The target is an Fe-S oxidoreductase from Bacteroidota.

Target sequence: MIQIDDKLISEEIFSEEFVCNLTKCKGACCVEGDVGAPLDKNELEILDSIFDKIKPYLTPEGIKALEEQGTWTTDPSDGMYVTPMVEDRECAYVTFDEKGITKCGIEKAYEDGAVDWQKPISCHLYPIRITEYSAFTALNYHEWSVCSDACALGKELHVPVYKFLKTPLIRKYGEEFYTVLSEAADEWKKEYGN

Starting minibinder sequence: RPYFESEGFTIFSPEFRRIAFERFIKQEERLAKKPEEVLRELSKEERRLAFPYIHDLVQKGILNISEEQLDKLFRIANQ

The two are predicted to dock like this:
């Protein structure tokens, strides 16, 4: 465990090697949850504002779900803001390519320049999961068997997950935080790594 | 070495976190006190190490501790 200010960071963020292929990263984070992707409160207005621009990148079923439920909803069990789902199966923002590979429709619109917002921060940070407590914040690594290909590629390329996720970590916490995180990672590897 | 402290970050030893937690649990069982009282009775070094281990177990679903209780224990560990 590493502490930076009010944040507790698990060692797996430094030690685990993980590289998601954007064309291969499929379904695990968008399909297998009992609820949609977690949303920050500030993301709700963004989703409303971009909906018309991202529609061409969504499935007909996804568009229907979003029009019926709204661009966001709440998990009835805890009141958490989440993306809606298509009939309790996949995230309503999911799309499929010509090979049937699942992709985020928002991210596809972003890649085409249709919107300036890439995806929910929780999806961008995966496999890092963030828990907000009153006194501190937790950054944990989610181990999931369906991501074995990303773990294998990360090991082949020697890319730790905190380097793979540099962009979303800076997006969430800024460059100064990432600089300190990288210094902590270097020191952790000297002391405990091989 | 129990932990490494530098400008901007602290690294808690994996082994010493486990040892501090085992002592915390033994004291809690022996004294039948509230977790926050037991944690205060540990040395400053031991409680700083015990809390990260408690938190890790909560994240793994092994311990069921309320958010309010975790906040209290974090504050005690960082005194």
């Amino acid at each position: 465990m590493i502490q930076i200010d009010d944040k507790l960071i698990s060692e797996e963020i430094f030690s685990e090697e993980f590289v998601c292929n954007l064309t291969k990263c499929k379904g695990a984070c968008c399909v297998e949850g009992d609820v949609g992707a977690p949303l920050d409160k500030n993301e709700l207005e963004i989703l409303d504002s971009i909906f018309d621009k991202i529609k061409p990148y969504l499935t007909p079923e996804g568009i229907k779900a979003l029009e019926e439920q709204g661009t966001w909803t709440t998990d009835p069990s805890d009141g958490m803001y989440v993306t809606p789902m298509v009939e309790d199966r996949e995230c309503a923002y999911v799309t499929f390519d010509e090979k049937g590979i699942t992709k985020c429709g928002i991210e596809k619109a972003y890649e085409d320049g249709a919107v300036d917002w890439q995806k929910p921060i929780s999806c961008h940070l995966y496999p890092i999961r963030i828990t907000e407590y009153s006194a501190f914040t937790a950054l944990n690594y989610h181990e999931w068997s369906v991501c074995s290909d990303a773990c294998a590629l990360g090991k082949e390329l020697h890319v730790p997950v905190y380097k793979f996720l540099k962009t979303p970590l800076i997006r969430k916490y800024g460059e100064e935080f990432y600089t300190v995180l990288s210094e902590a990672a270097d020191e952790w590897k000297k002391e405990y790594g091989n | 070495r129990p932990y490494f402290e530098s400008e901007g970050f602290t690294i808690f030893s994996p082994e010493f976190r486990r040892i501090a937690f085992e002592r915390f649990i033994k004291q809690e069982e022996r004294l039948a006190k509230k977790p926050e009282e037991v944690l205060r009775e540990l040395s400053k070094e031991e409680r700083r190490l015990a809390f990260p281990y408690i938190h890790d177990l909560v994240q793994k679903g092994i311990l069921n501790i309320s958010e309010e209780q975790l906040d209290k224990l974090f504050r005690i560990a960082n005194q």

Every structure and binding outcome here is a computed prediction, with no measured affinity behind it.

## Variant 1: Pro2Asp

Pro2Asp in the binder is predicted to weaken binding relative to the starting design. Pro2 lies in a loop with no steady target contact, yet the aspartate variant cannot be placed reliably on the target. The contacts do not explain this, though proline may help by stiffening the start of the chain.

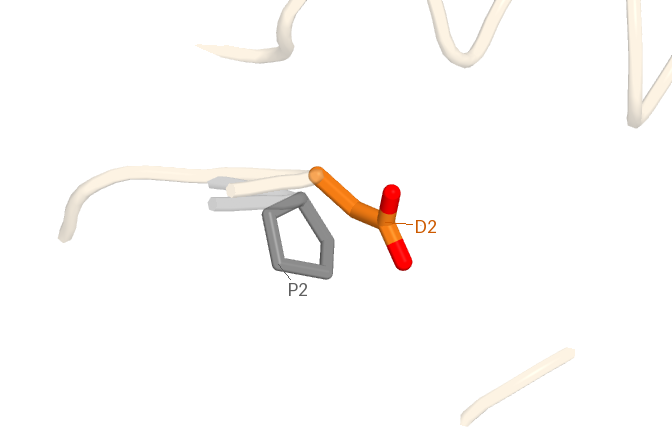
Pro2Asp, with no target residue near enough to draw; close-ups show the old side chain in gray, the new in orange and target residues in blue. Throughout, dashed lines are the polar contacts of just the one model drawn; the text follows the consensus of the predictions, so the two can differ.

## Variant 2: Phe74Glu

With Phe74Glu, computed binding goes down sharply. Phe74, in the binder's fourth helix, rests against the target's Ala135 and Phe136, while the variant's position on the target is uncertain. A carboxylate is costly to strip of water, so it probably makes a poor partner for these nonpolar side chains.

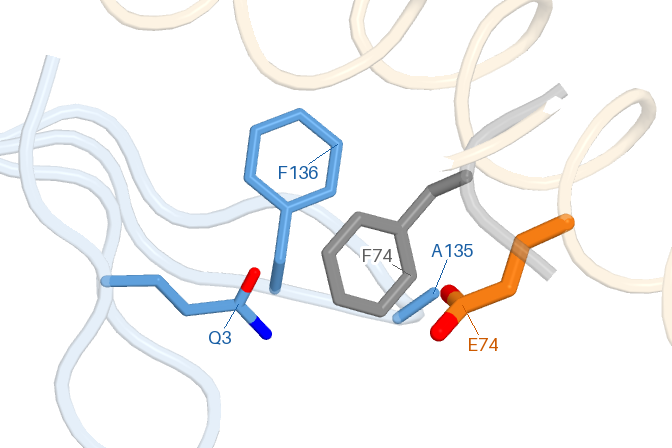
Phe74Glu laid onto the earlier design's pose, with target Gln3, Ala135 and Phe136.

## Variant 3: Phe12Trp

Phe12Trp scores far below the starting design. Phe12, in the binder's second strand, forms a backbone hydrogen bond with target Met1 and lies against Met1 and Gln3. Tryptophan yields no dependable binding arrangement, perhaps because its larger ring crowds the place where the backbones meet.

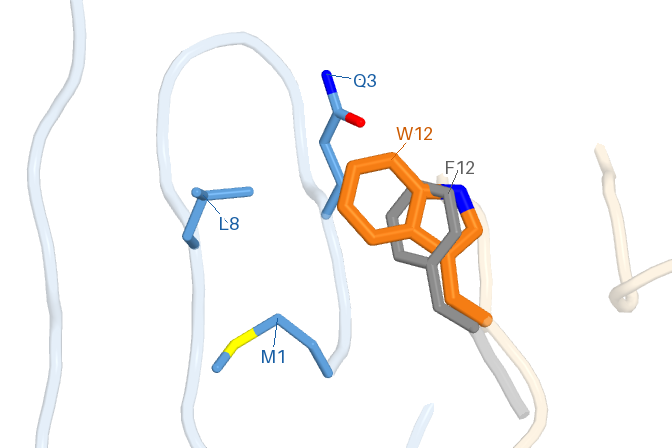
Phe12Trp with target Met1, Gln3 and Leu8.

## Variant 4: Phe4Lys

Phe4Lys is predicted to be very damaging. Phe4, in the binder's first strand, leans on target Glu187. Lysine could in principle pair with that acid, but the model finds no convincing fit. The ring's packing, and possibly its support of the binder's strands, seems to matter more than an opposite charge.

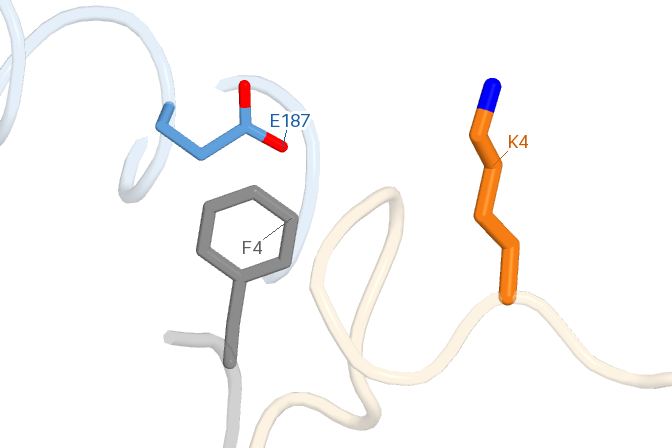
Phe4Lys laid onto the earlier design's pose, with target Glu187.

## Variant 5: Phe9Trp

Phe9Trp is predicted to be tolerated, scoring about level with the starting design. Phe9, in the binder's second strand, covers Val180, Glu183, Ala184 and Glu187 on a target helix. Tryptophan keeps these contacts except Glu183, and binder Phe4 now reaches target Glu191 and Tyr192. The site appears to accept a larger ring without rewarding it, and the mutation is not kept.

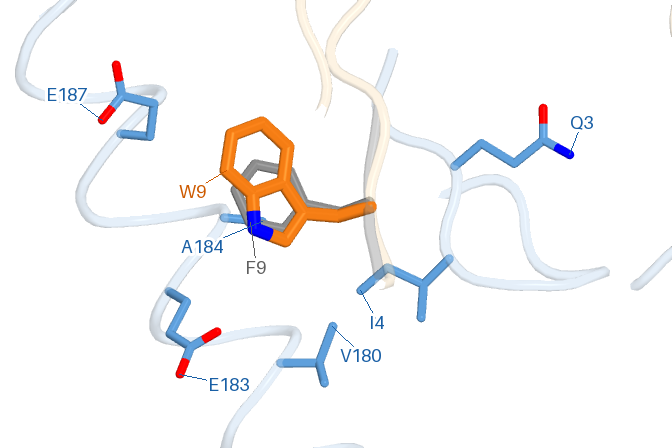
Phe9Trp with target Gln3, Ile4, Val180, Glu183, Ala184 and Glu187.

## Variant 6: Asp56Glu

The modelled interaction gets stronger with Asp56Glu, which becomes the best design so far. At this position in the binder's third helix, both acids only graze target Met1, so the contacts offer no clear explanation. Glutamate generally suits helices better than aspartate and reaches farther, and either property could contribute.

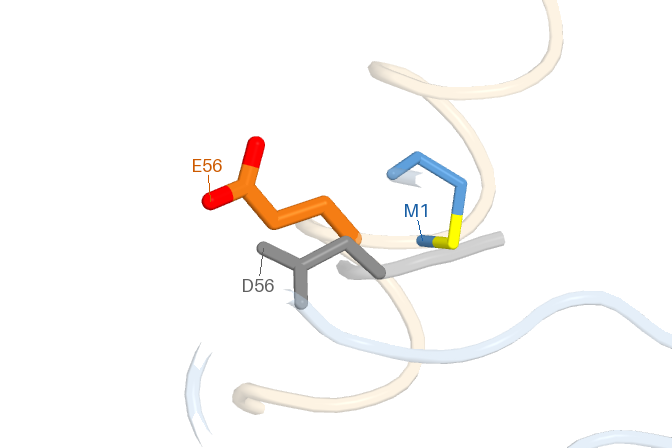
Asp56Glu with target Met1.

## Variant 7: Arg17Leu

Arg17Leu is predicted to weaken binding greatly compared with the best design so far. Arg17, in the binder's first helix, touches target Met1 and forms a salt bridge with target Glu11. The leucine variant has no well-defined placement. Leucine offers nonpolar surface but lacks arginine's reach and charge, so losing the salt bridge is a likely cause.

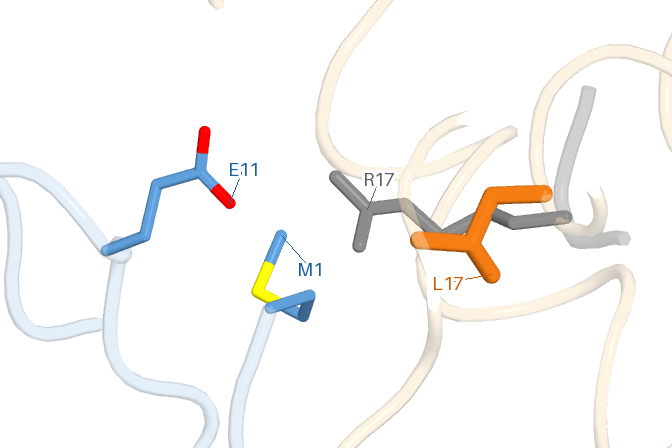
Arg17Leu with target Met1 and Glu11.

## Variant 8: Thr10Val

Computed binding goes up with Thr10Val, and it joins Glu56 in the best design so far. Both residues, in the binder's second strand, make the same backbone hydrogen bond with target Gln3, so no new contact explains the gain. Valine replaces a hydroxyl with a methyl while keeping a branched shape, which may favor the strand or its local packing.

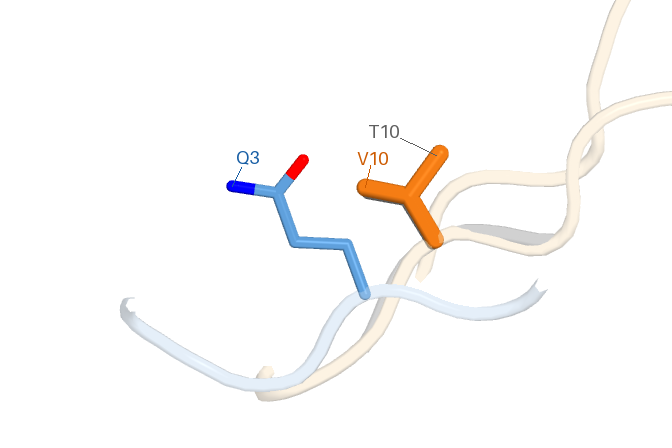
Thr10Val with target Gln3.

## Variant 9: Phe9Thr

Phe9Thr scores far below the best design so far. The binder's Phe9 spans target Val180, Glu183, Ala184 and Glu187, and with threonine the model cannot settle on a complex. Since tryptophan is tolerated here, the position seems to need a large side chain that can cover the helix surface. Threonine is probably too short and too polar.

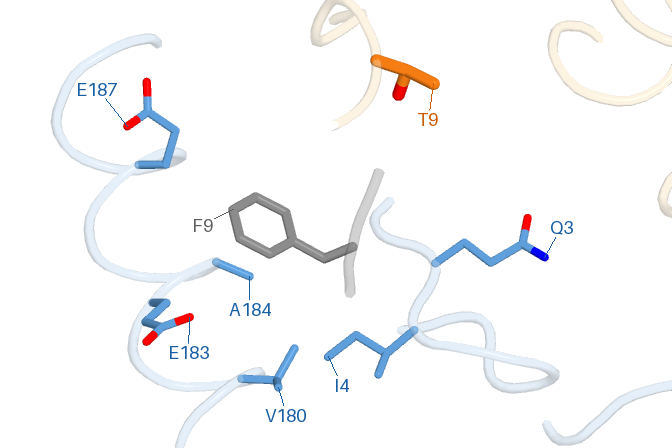
Phe9Thr laid onto the earlier design's pose, with target Gln3, Ile4, Val180, Glu183, Ala184 and Glu187.

## Variant 10: His55Phe

His55Phe is predicted to be highly advantageous and is carried forward alongside Val10 and Glu56. His55, in the binder's third helix, contacts target Met1, Leu8 and Phe136. Phenylalanine keeps these and adds Tyr133 and Ala138. This patch is largely hydrophobic, so a nonpolar ring probably fills it better than histidine, whose nitrogens need hydrogen-bond partners.

Contacts shift elsewhere too. Binder Gly8 gains a backbone hydrogen bond with target Asp5, binder Phe9 reaches target Ile4, and binder Ile11 trades target Tyr192 for Glu191. The backbone bonds from binder Val10 to target Gln3 and from binder Phe12 to target Met1 disappear. The predicted gain may therefore reflect a resettled interface as well as the new ring.

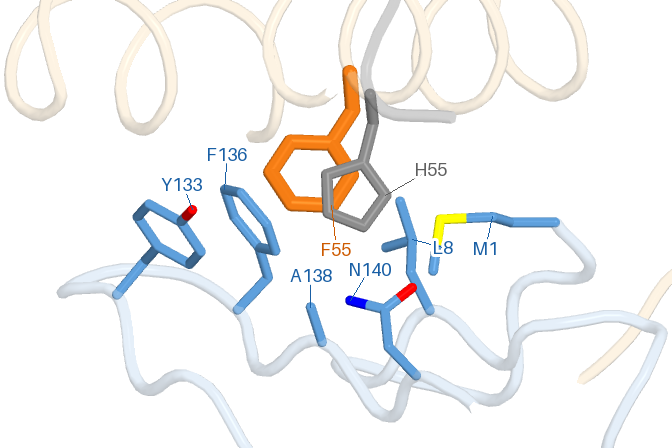
His55Phe with target Met1, Leu8, Tyr133, Phe136, Ala138 and Asn140.

## Variant 11: Ile11Val

The modelled interaction gets weaker with Ile11Val. Ile11, in the binder's second strand, nestles against target Ile2, Glu187, Trp188 and Glu191. Valine, shorter by one carbon, loses Ile2 and keeps the rest. Isoleucine's extra length appears useful for bridging the target's strand and helix.

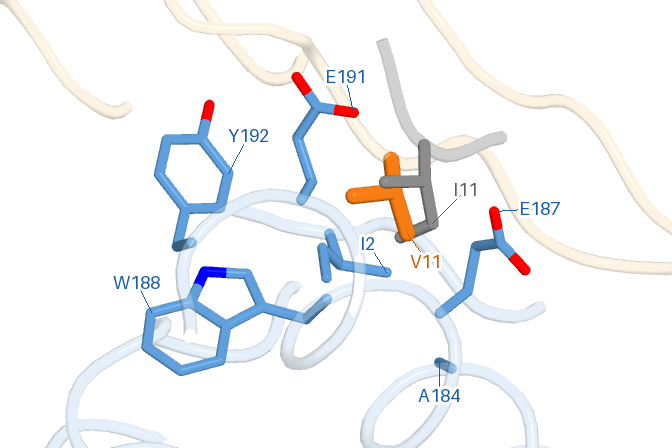
Ile11Val with target Ile2, Ala184, Glu187, Trp188, Glu191 and Tyr192.

## Variant 12: Pro14Gln

Pro14Gln scores below the best design so far. Pro14, in the binder's first helix, sits against target Glu191 and Tyr192. Glutamine retains that packing and adds hydrogen bonding with Glu191, while binder Ile11 regains target Tyr192. These additions do not account for the decline. Proline's rigidity may be worth more than hydrogen bonds that must compete with water.

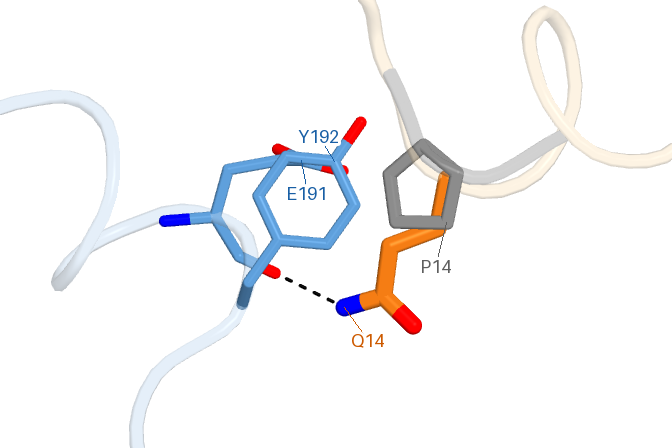
Pro14Gln with target Glu191 and Tyr192.

## Variant 13: Ala50Leu

Computed binding goes down with Ala50Leu. Neither residue, in the binder's third helix, makes lasting contact with the target, so the effect is presumably indirect. The extra bulk might disturb how this helix presents neighboring Phe51 and Pro52 to the target.

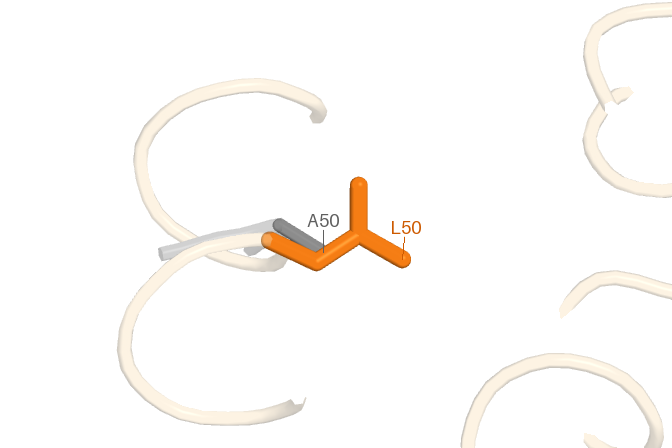
Ala50Leu, with no target residue near enough to draw.

## Variant 14: Leu31Tyr

Leu31Tyr is predicted to weaken binding substantially. This position in the binder's first helix has no stable target contact before or after, leaving the result unexplained by the interface. One possibility is that the bulkier, more polar tyrosine upsets packing within the binder.

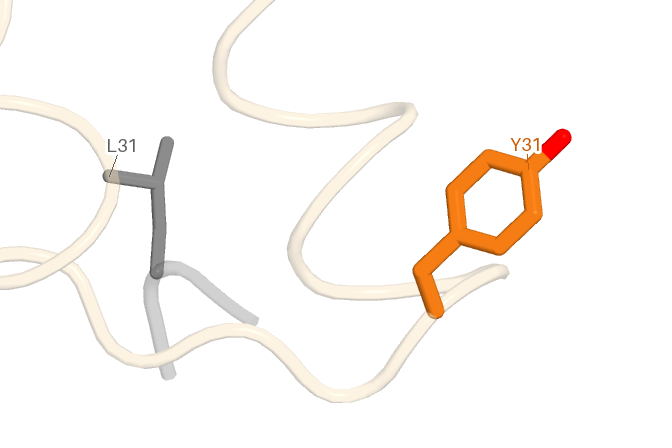
Leu31Tyr, with the old binder laid onto the new pose and no target residue near enough to draw.

## Variant 15: Phe51Arg

With Phe51Arg, the modelled interaction gets much weaker. Phe51, in the binder's third helix, presses against target Leu8 and Phe136, the same residues that binder Phe55 touches. The arginine variant has no trustworthy docked position. It likely gives up hydrophobic packing while bringing a charge to a surface that cannot compensate for it.

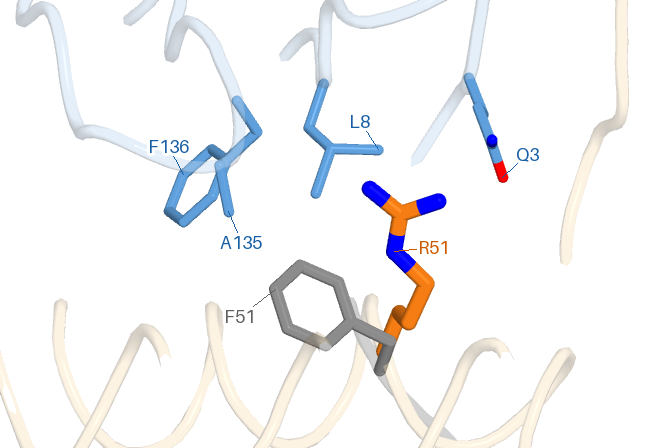
Phe51Arg with target Gln3, Leu8, Ala135 and Phe136.

## Variant 16: Asp71Phe

Asp71Phe is predicted to be severely damaging. Asp71, in the binder's fourth helix, lies against target Ser134 and Ala135 and hydrogen-bonds to their backbone. Phenylalanine cannot make those bonds and touches only Ala135. Binder Phe9 also loses target Ile4, and binder Phe74 loses target Gln3 and Asp6. This target loop seems to need a small polar partner whose bonds help hold the binder in place.

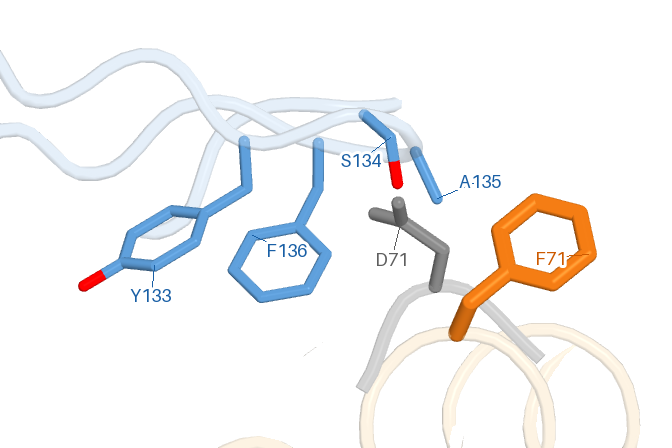
Asp71Phe with target Tyr133, Ser134, Ala135 and Phe136.

## What the predictions favor

The best design overall carries Thr10Val, His55Phe and Asp56Glu. It scores far above the starting design, and its interface is modelled with confidence.

Final sequence: RPYFESEGFVIFSPEFRRIAFERFIKQEERLAKKPEEVLRELSKEERRLAFPYIFELVQKGILNISEEQLDKLFRIANQ

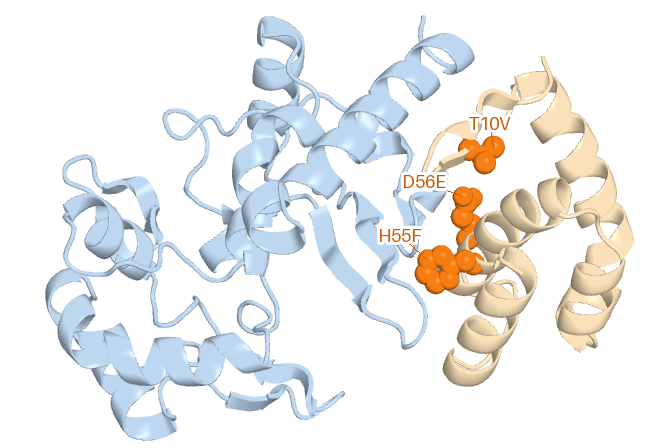
The final complex, with the target in pale blue, the binder in pale orange and side chains that differ from the start as orange spheres.

The predictions favor nonpolar rings at binder positions 51, 55 and 74, gathered around target Phe136 and nearby Leu8 and Ala135. Phe55 brings the largest computed gain, while the charged replacements tried at 51 and 74 are very damaging.

Along the target helix from Val180 to Tyr192, the model prefers binder Phe4, a large aromatic at 9, isoleucine over valine at 11, and proline at 14. Nearby in the binder's strand, it favors valine at 10 and phenylalanine over tryptophan at 12.

Specific polar contacts complete the predicted interface. Binder Arg17 pairs with target Glu11, and binder Asp71 bonds to the backbone of target Ser134 and Ala135. Binder Glu56 ends up hydrogen-bonded to the backbone of target Met1, although it sits close to the like charge of target Glu11.

The predictions argue against making positions 17 or 71 hydrophobic, shrinking 9 or 11, or assuming that added hydrogen bonds will help. They also favor leaving binder Pro2, Leu31 and Ala50 in place, since the mutations tried there lower computed binding even though these residues have no steady target contact.